# Fitting a two-helix minibinder to a MoaD/ThiS family protein

The site on this MoaD/ThiS family protein from Micrococcales posed a problem of mixed chemistry. Hydrophobic and charged side chains lay together on its strands, beside loops that offered backbone groups for hydrogen bonding. A 64-residue minibinder had to cover the nonpolar surface without leaving polar groups buried and unpaired. All structures and binding outcomes described here were computed, and none was measured.

Target sequence: MTSRPSGTALTSVNVTVRYWASARAVAGCDSERLDVHAGVNVGVQVGGAQIGSENVGSVNVGDVLAAAAAAHTGLSVVLDVSTILLDGRAVTASEPLTEGAILEVLPPFAGG

Starting binder: SEEEKREIIRLFSVKAAQAKKRPEYRREAIEMLRYFKDKYKKRFGSEELERFFERLIRELEALQ

Folding the sequences together gives this model.
């Protein structure tokens, strides 16, 4: 499969998300790969140009969860009650990620 | 680290207990426990964690 050229998107990483329990049912798959773009500046301009943006070029767990929720109707509610593991370690949404990271979504096995 | 291992044990003890109460989740819980057993074996090499996961799996299998 030939890829199209060229433009490097430094703020995009490929992440695998694995779904368990109700997250698997809602997502409709056991796992998927997502190309996730970093949260970009929301352009609020107050009194001048902003120099030096801090979050450019960094993808965190929250960015991945937002992308997953956008791809699957109803998944955001499940994500809100789930433990999120990054490479087997429980993390919060602010945790940074790198290319090839694996997230696990572990909702409770409760019938609710 | 030891704190990470304790957190893992705490988390998966809860998941296994939930699956024991909900038979419809037992097969998937066993699949999940096998997956994480292998993942943590590769990542930490901890015999303690491996035995912990094996025990939970056997307990769930005995209920099927």
């Amino acid at each position: 499969m030939t890829s199209r050229p060229s433009g490097t998107a430094l703020t995009s990483v490929n992440v695998t998300v694995r779904y368990w329990a109700s997250a698997r049912a809602v997502a409709g798959c056991d796992s998927e790969r997502l190309d996730v773009h970093a949260g970009v500046n929301v352009g609020v301009q107050v009194g001048g140009a902003q120099i030096g943006s801090e979050n450019v070029g960094s993808v965190n767990v929250g960015d991945v969860l937002a992308a997953a929720a956008a791809a699957h109707t109803g998944l955001s509610v499940v994500l809100d009650v789930s433990t999120i593991l990054l490479d087997g370690r429980a993390v919060t949404a602010s945790e940074p990620l790198t290319e090839g990271a694996i997230l696990e979504v572990l909702p409770p096995f409760a019938g609710g | 680290s030891e704190e990470e291992k304790r957190e893992i044990i705490r988390l998966f003890s809860v998941k296994a207990a939930q699956a024991k109460k909900r038979p419809e989740y037992r097969r998937e819980a066993i699949e999940m426990l096998r997956y994480f057993k292998d993942k943590y074996k590769k990542r930490f090499g901890s015999e303690e964690l491996e035995r912990f996961f094996e025990r939970l799996i056997r307990e769930l299998e005995a209920l099927q």

Each step mutated the best binder so far, called the parent sequence, and mutations were carried forward only where stated.

## Step 1: F12Q + A19V + Y25E

Binder Phe12 rested on target Leu106, while Tyr25 lay against target Phe109 and Ala19 grazed it. One would have expected the triple variant to bind far more weakly than the parent sequence. Val19 and Glu25 both met target Phe109, and Glu25 hydrogen-bonded to the target's Ala110 backbone, but Gln12 hardly reached Leu106. Lost hydrophobic cover was one possible cause.

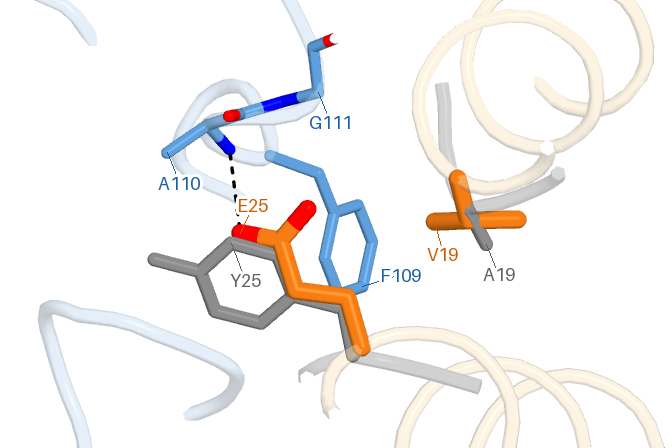
Y25E and A19V near target Phe109, Ala110 and Gly111, with old side chains gray, new ones orange and target residues blue. In every panel, a dashed line is a polar contact in that particular model; the discussion ignores those that don't recur across predictions.

## Step 2: Q18F

Binder Gln18 lay against target Pro108 and Phe109, hydrogen-bonding to the latter's backbone. Variant Q18F showed a loss in predicted affinity. The ring kept only the packing on Phe109, which suggested that added hydrophobic surface could not replace the amide.

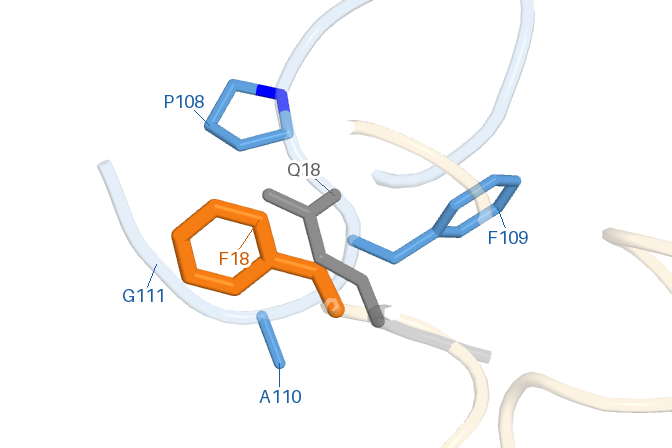
Q18F beside target Pro108 and Phe109.

## Step 3: L11K

Leu11, on the binder's first helix, covered target Thr83 and Leu85. L11K was a predicted loss for binding. Lysine reached only Thr83, and its charge was probably a poor match for this largely nonpolar patch.

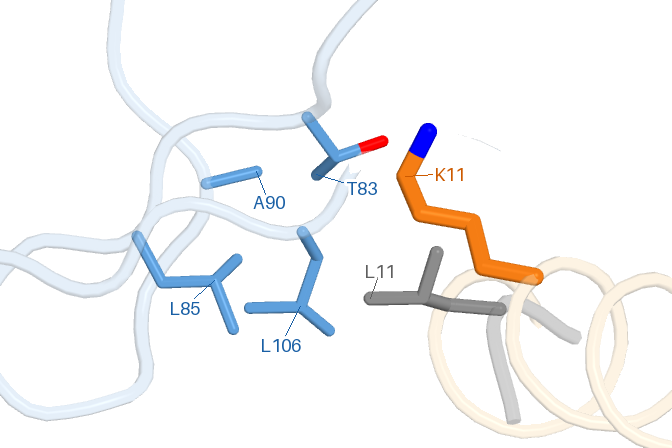
L11K near target Thr83 and Leu85.

## Step 4: L11I + Y35I + Y40F

Along with Leu11, this step replaced two binder tyrosines. Tyr35 hydrogen-bonded to target Arg18 and Glu104 and rested on Trp20, while Tyr40 bonded to the target's Gly88 backbone. The variant was expected to bind more weakly than the parent sequence. All three hydrogen bonds vanished, and Ile11 missed target Leu85. The hydroxyls may have mattered, although neither was removed alone.

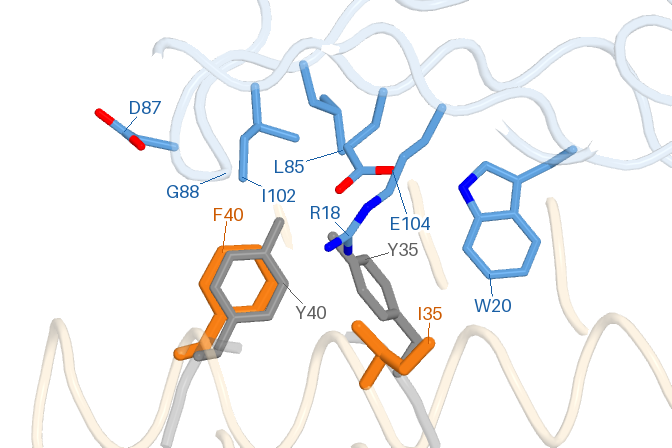
Y35I and Y40F near target Arg18, Trp20, Gly88 and Glu104.

## Step 5: L11F + K15L + Y35H

Binder Lys15 bonded to the backbone of target Leu106 and Pro107, Leu11 covered target Thr83 and Leu85, and Tyr35 bridged target Arg18 and Glu104. Computed affinity fell for this variant. Leu15 could not make the backbone bonds, His35 kept Glu104 but lost Arg18, and Phe11 traded Leu85 for Leu106. Any of these could have contributed.

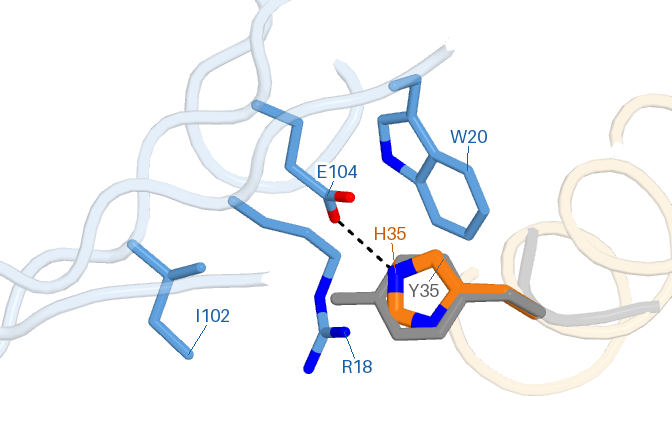
Y35H near target Arg18, Trp20 and Glu104.

## Step 6: F36M + Y40L

Binder Phe36 sat among target Trp20, Leu85, Glu104 and Leu106, and Tyr40 held the target's Gly88 backbone. The pair of mutations was a large predicted loss for binding. Met36 retained only Leu85 and Glu104, and Leu40 scarcely met the loop. The two rings had probably filled space that these aliphatic chains could not.

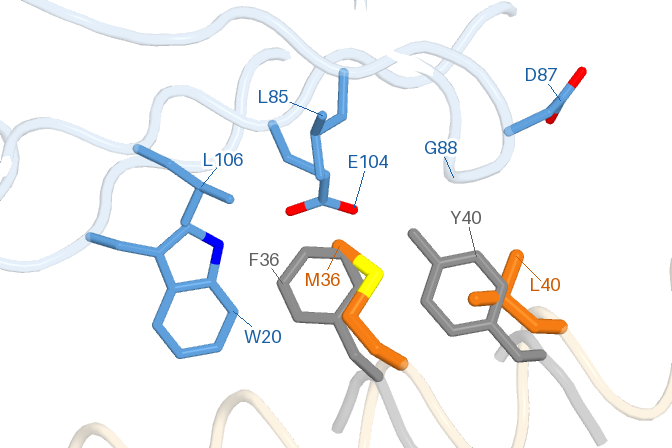
F36M and Y40L near target Trp20, Leu85, Gly88 and Leu106.

## Step 7: A29S + E31K + K39H

On the binder's second helix, Ala29 touched target Phe109, Glu31 packed on target Trp20 and paired with Arg24, and Lys39 leaned on target Asp87. Weaker binding was expected of this variant. Ser29 and His39 kept their partners, but Lys31 lost the salt bridge and most of the Trp20 contact. A positive charge near target Arg24 may have been unfavorable.

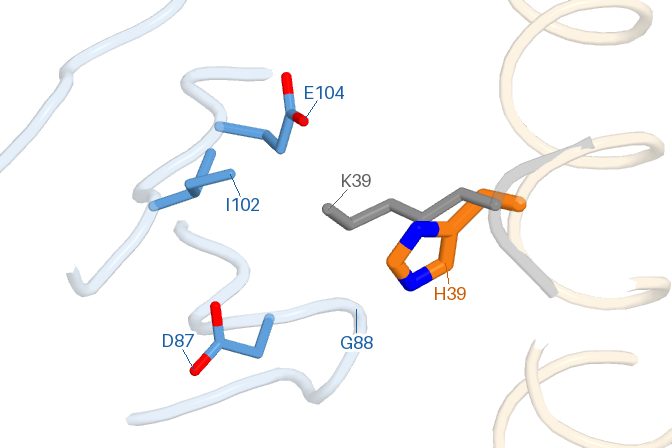
K39H near target Asp87 and Gly88.

## Step 8: L11N + Q18Y + F36Y

Binder Leu11 and Phe36 shared target Leu85, and Gln18 bonded to the target's Phe109 backbone. The variant showed a steep drop in predicted affinity. Tyr36 kept its packing and added hydrogen bonds to target Trp20 and Glu104. However, Asn11 made little contact, and binder Tyr18 and Lys15 lacked the former backbone bonds. These losses may have outweighed anything the new hydroxyl offered.

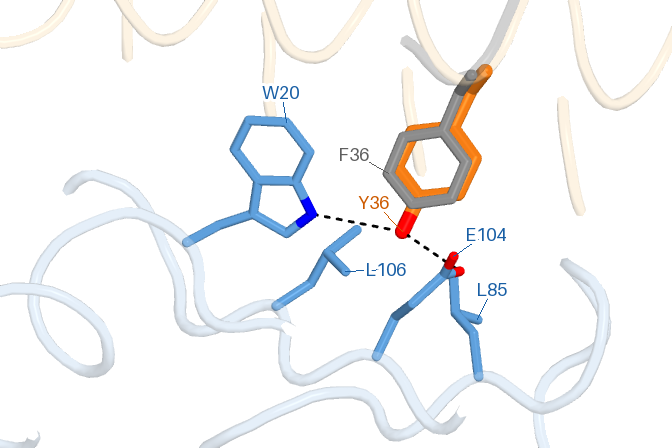
F36Y among target Trp20, Leu85, Glu104 and Leu106.

## Step 9: I8V + Q18L

Binder Ile8 only brushed target Gly88, whereas Gln18 both packed and hydrogen-bonded at the target's Pro108 and Phe109. The combination was a modelled loss for binding. Val8 remained marginal, and Leu18 preserved the packing without the bond, again pointing toward a role for the amide.

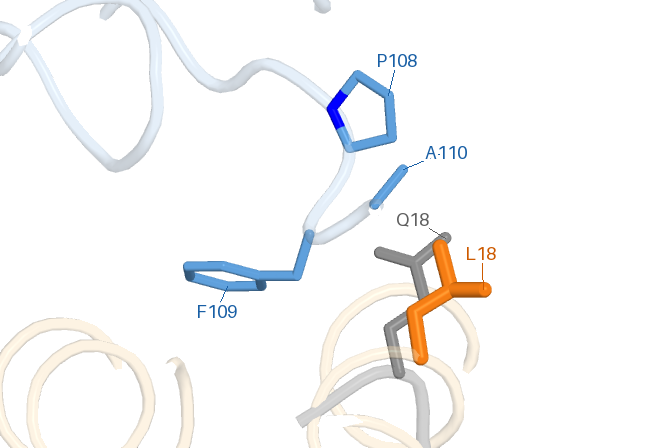
Q18L beside target Pro108 and Phe109.

## Step 10: Q18N

This mutation shortened binder Gln18, the partner of the target's Phe109 backbone, by one methylene. One would have expected Q18N to bind more weakly than the parent sequence. Asparagine still touched Phe109 but lost the hydrogen bond and the contact with target Pro108. The amide apparently needed glutamine's reach.

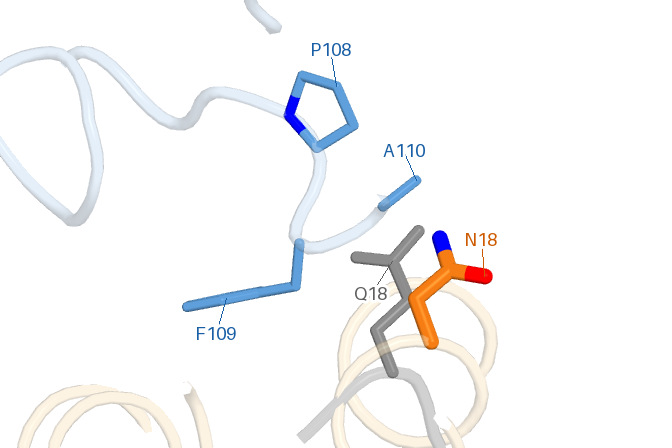
Q18N beside target Pro108 and Phe109.

## Step 11: Y25K

Binder Tyr25 lay against target Phe109. Variant Y25K showed essentially no change in predicted affinity, and the parent sequence was kept. Lysine also packed on Phe109, presumably through its methylenes, so an aromatic ring seemed unnecessary here.

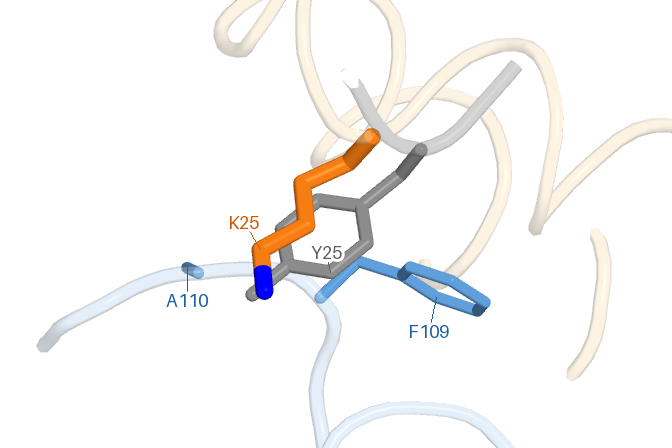
Y25K near target Phe109 and Ala110.

## Step 12: L11A + R43G

Binder Leu11 covered target Thr83 and Leu85, and Arg43 hydrogen-bonded to the target's Asp87 backbone. The two truncations were a predicted loss for binding. Neither new residue kept a steady contact, which offered a simple explanation, although glycine may also have loosened the helix.

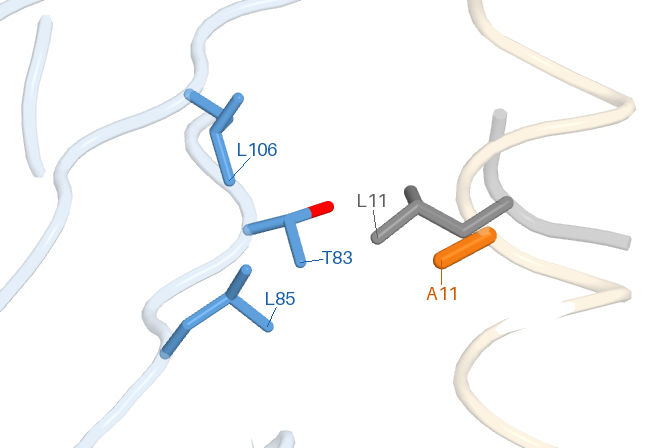
L11A near target Thr83 and Leu85.

## Step 13: Q18F + M32V + K39N

Binder Met32 spanned target Trp20, Leu106 and Phe109, while Gln18 bonded to the target's Phe109 backbone and Lys39 touched target Asp87. The variant was expected to bind far more weakly than the parent sequence. Val32 kept all three partners, but Phe18 shifted to target Ala110 and Asn39 lost contact. Q18F alone had cost less, so the other mutations probably added to the damage.

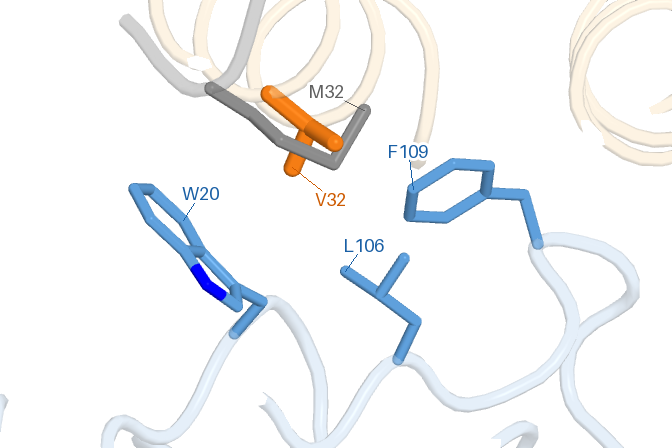
M32V among target Trp20, Leu106 and Phe109.

## Step 14: F12V + Y35N

Binder Phe12 covered target Leu106, and Tyr35 engaged target Arg18, Trp20 and Glu104. Computed affinity fell sharply for this variant. Val12 had no lasting contact, and Asn35 retained only Trp20. Both replacements appeared too short, and polarity alone did not preserve the tyrosine's hydrogen bonds.

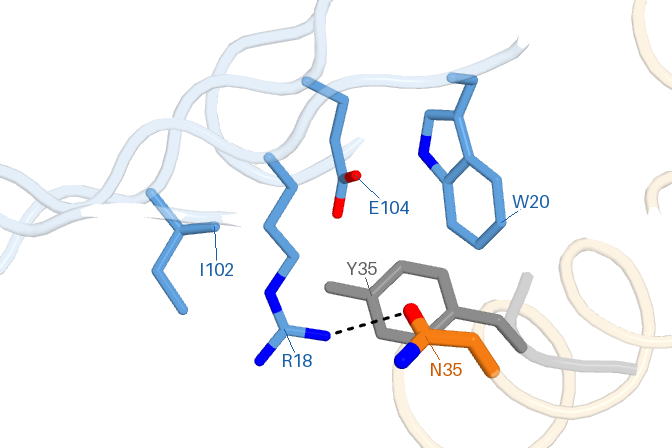
Y35N near target Arg18, Trp20 and Glu104.

## Step 15: E4Q + M32Y

Binder Glu4 lay against target Arg89, and Met32 sat among target Trp20, Leu106 and Phe109. The pair was a large predicted loss for binding. Gln4 hardly touched Arg89, and although Tyr32 kept methionine's partners, binder Phe36 lost target Trp20. Crowding by the rigid ring was plausible, but the contacts did not establish it.

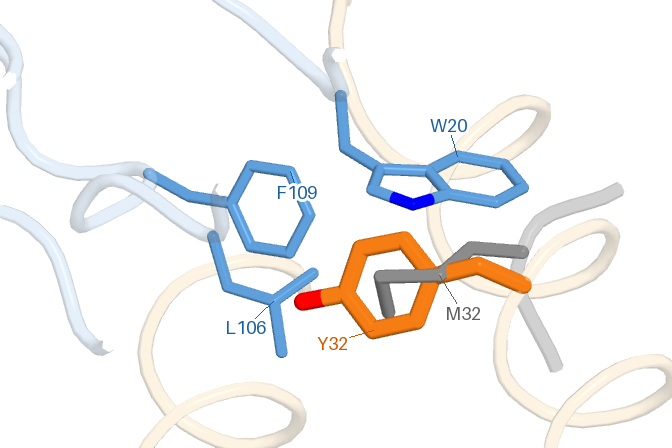
M32Y among target Trp20, Leu106 and Phe109.

## Step 16: K39F

Binder Lys39 leaned on target Asp87 without forming a salt bridge. One would have expected K39F to bind more tightly, and it became the parent sequence. Phe39 packed on both Asp87 and Gly88 of the target. Glycine leaves the backbone exposed, and a flat ring probably covered it better than a flexible lysine.

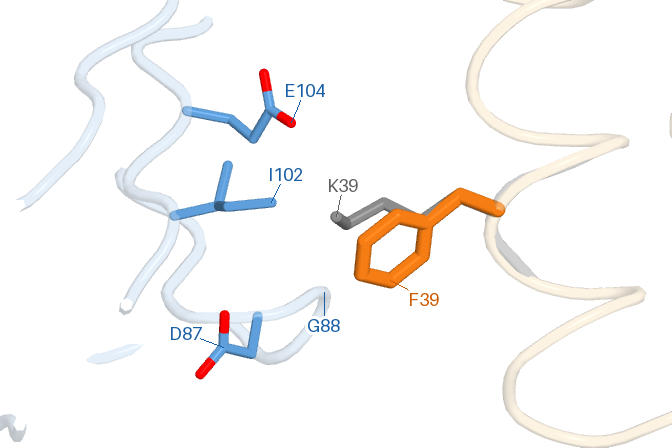
K39F near target Asp87 and Gly88.

## Step 17: E28D + E31D + R43K

Binder Glu28 and Glu31 both paired with target Arg24. Glu28 also bonded to the target's Ala21 backbone, Glu31 rested on target Trp20, and binder Arg43 bonded to the target's Asp87 backbone. The variant gained predicted affinity, and all three mutations were carried forward. Asp28 kept its salt bridge and Lys43 its hydrogen bond, but the bond to Ala21 disappeared and Asp31 withdrew almost entirely. The contacts did not explain the gain.

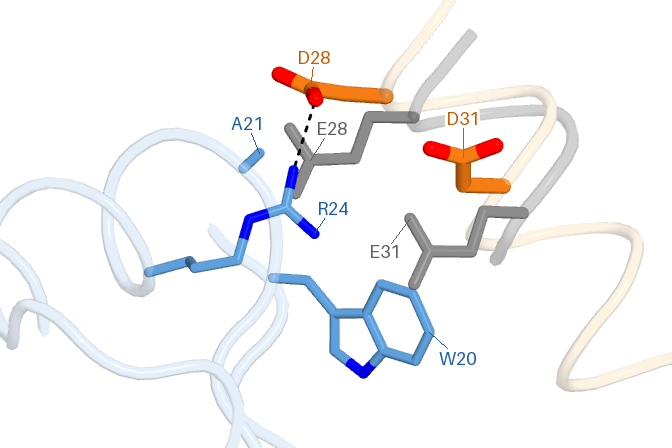
E28D and E31D near target Trp20, Ala21 and Arg24.

## Step 18: E4W + F44Y

In the current parent sequence, Glu4 only grazed target Arg89, and Phe44 had no steady target contact. E4W + F44Y was a predicted gain for binding, and both mutations were retained. Trp4 and Tyr44 packed on Arg89, and Tyr44 hydrogen-bonded to it and to the target's Asp87 backbone, although binder Lys15 and Lys43 each lost a backbone bond. Aromatic rings suit arginine's flat, charged end, which may explain the joint benefit.

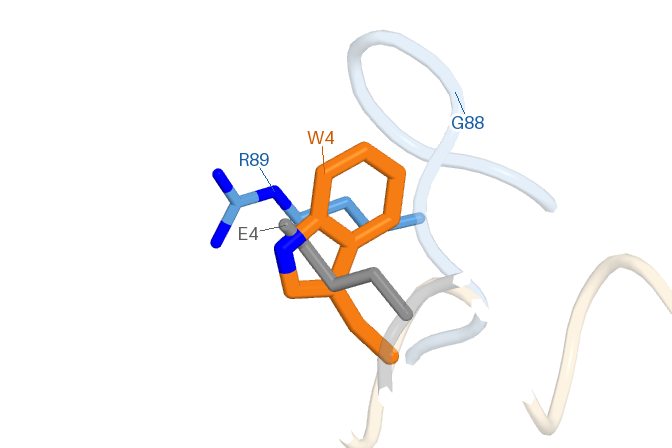
E4W near target Gly88 and Arg89.

## What the predictions favored

The best design carried E4W + E28D + E31D + K39F + R43K + F44Y. Its interface was modelled with confidence, and it was predicted to bind far better than the starting binder.

Final binder: SEEWKREIIRLFSVKAAQAKKRPEYRRDAIDMLRYFKDFYKKKYGSEELERFFERLIRELEALQ

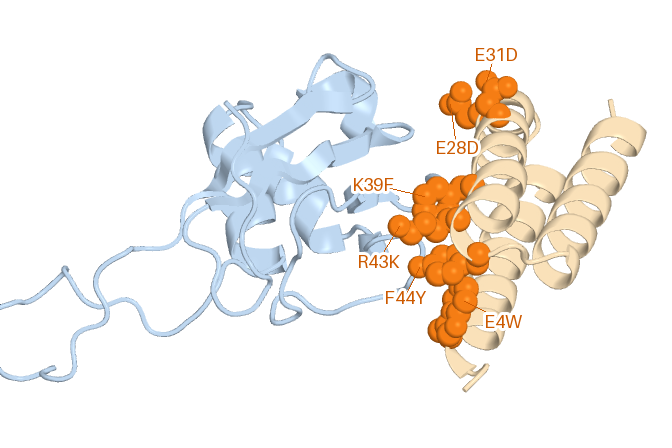
The final complex, with the target pale blue, the binder pale orange and side chains that differ from the start as orange spheres.

The predictions favored a hydrophobic center, with binder Leu11, Phe12, Met32 and Phe36 covering target Thr83, Leu85, Trp20 and Leu106. Around it they favored polar groups with sufficient reach: binder Tyr35 for target Arg18 and Glu104, Lys15 for the target's Pro107 backbone, and Tyr40 for its Gly88 backbone. Glutamine outperformed every replacement at binder position 18, although its hydrogen bond was not evident in the final model. Position 25 accepted lysine as readily as tyrosine.

Two of the predicted gains came with new aromatic contacts to the target loop from Asp87 to Arg89, made by binder Phe39 and then by Trp4 and Tyr44 together. The choices to avoid were lysine at position 11 and shorter or hydrophobic replacements for Gln18. Less certainly, since they were tried only in combination, the predictions also disfavored shrinking the central side chains, placing tyrosine at position 32, removing the hydroxyls of Tyr35 and Tyr40, and setting a positive charge opposite target Arg24.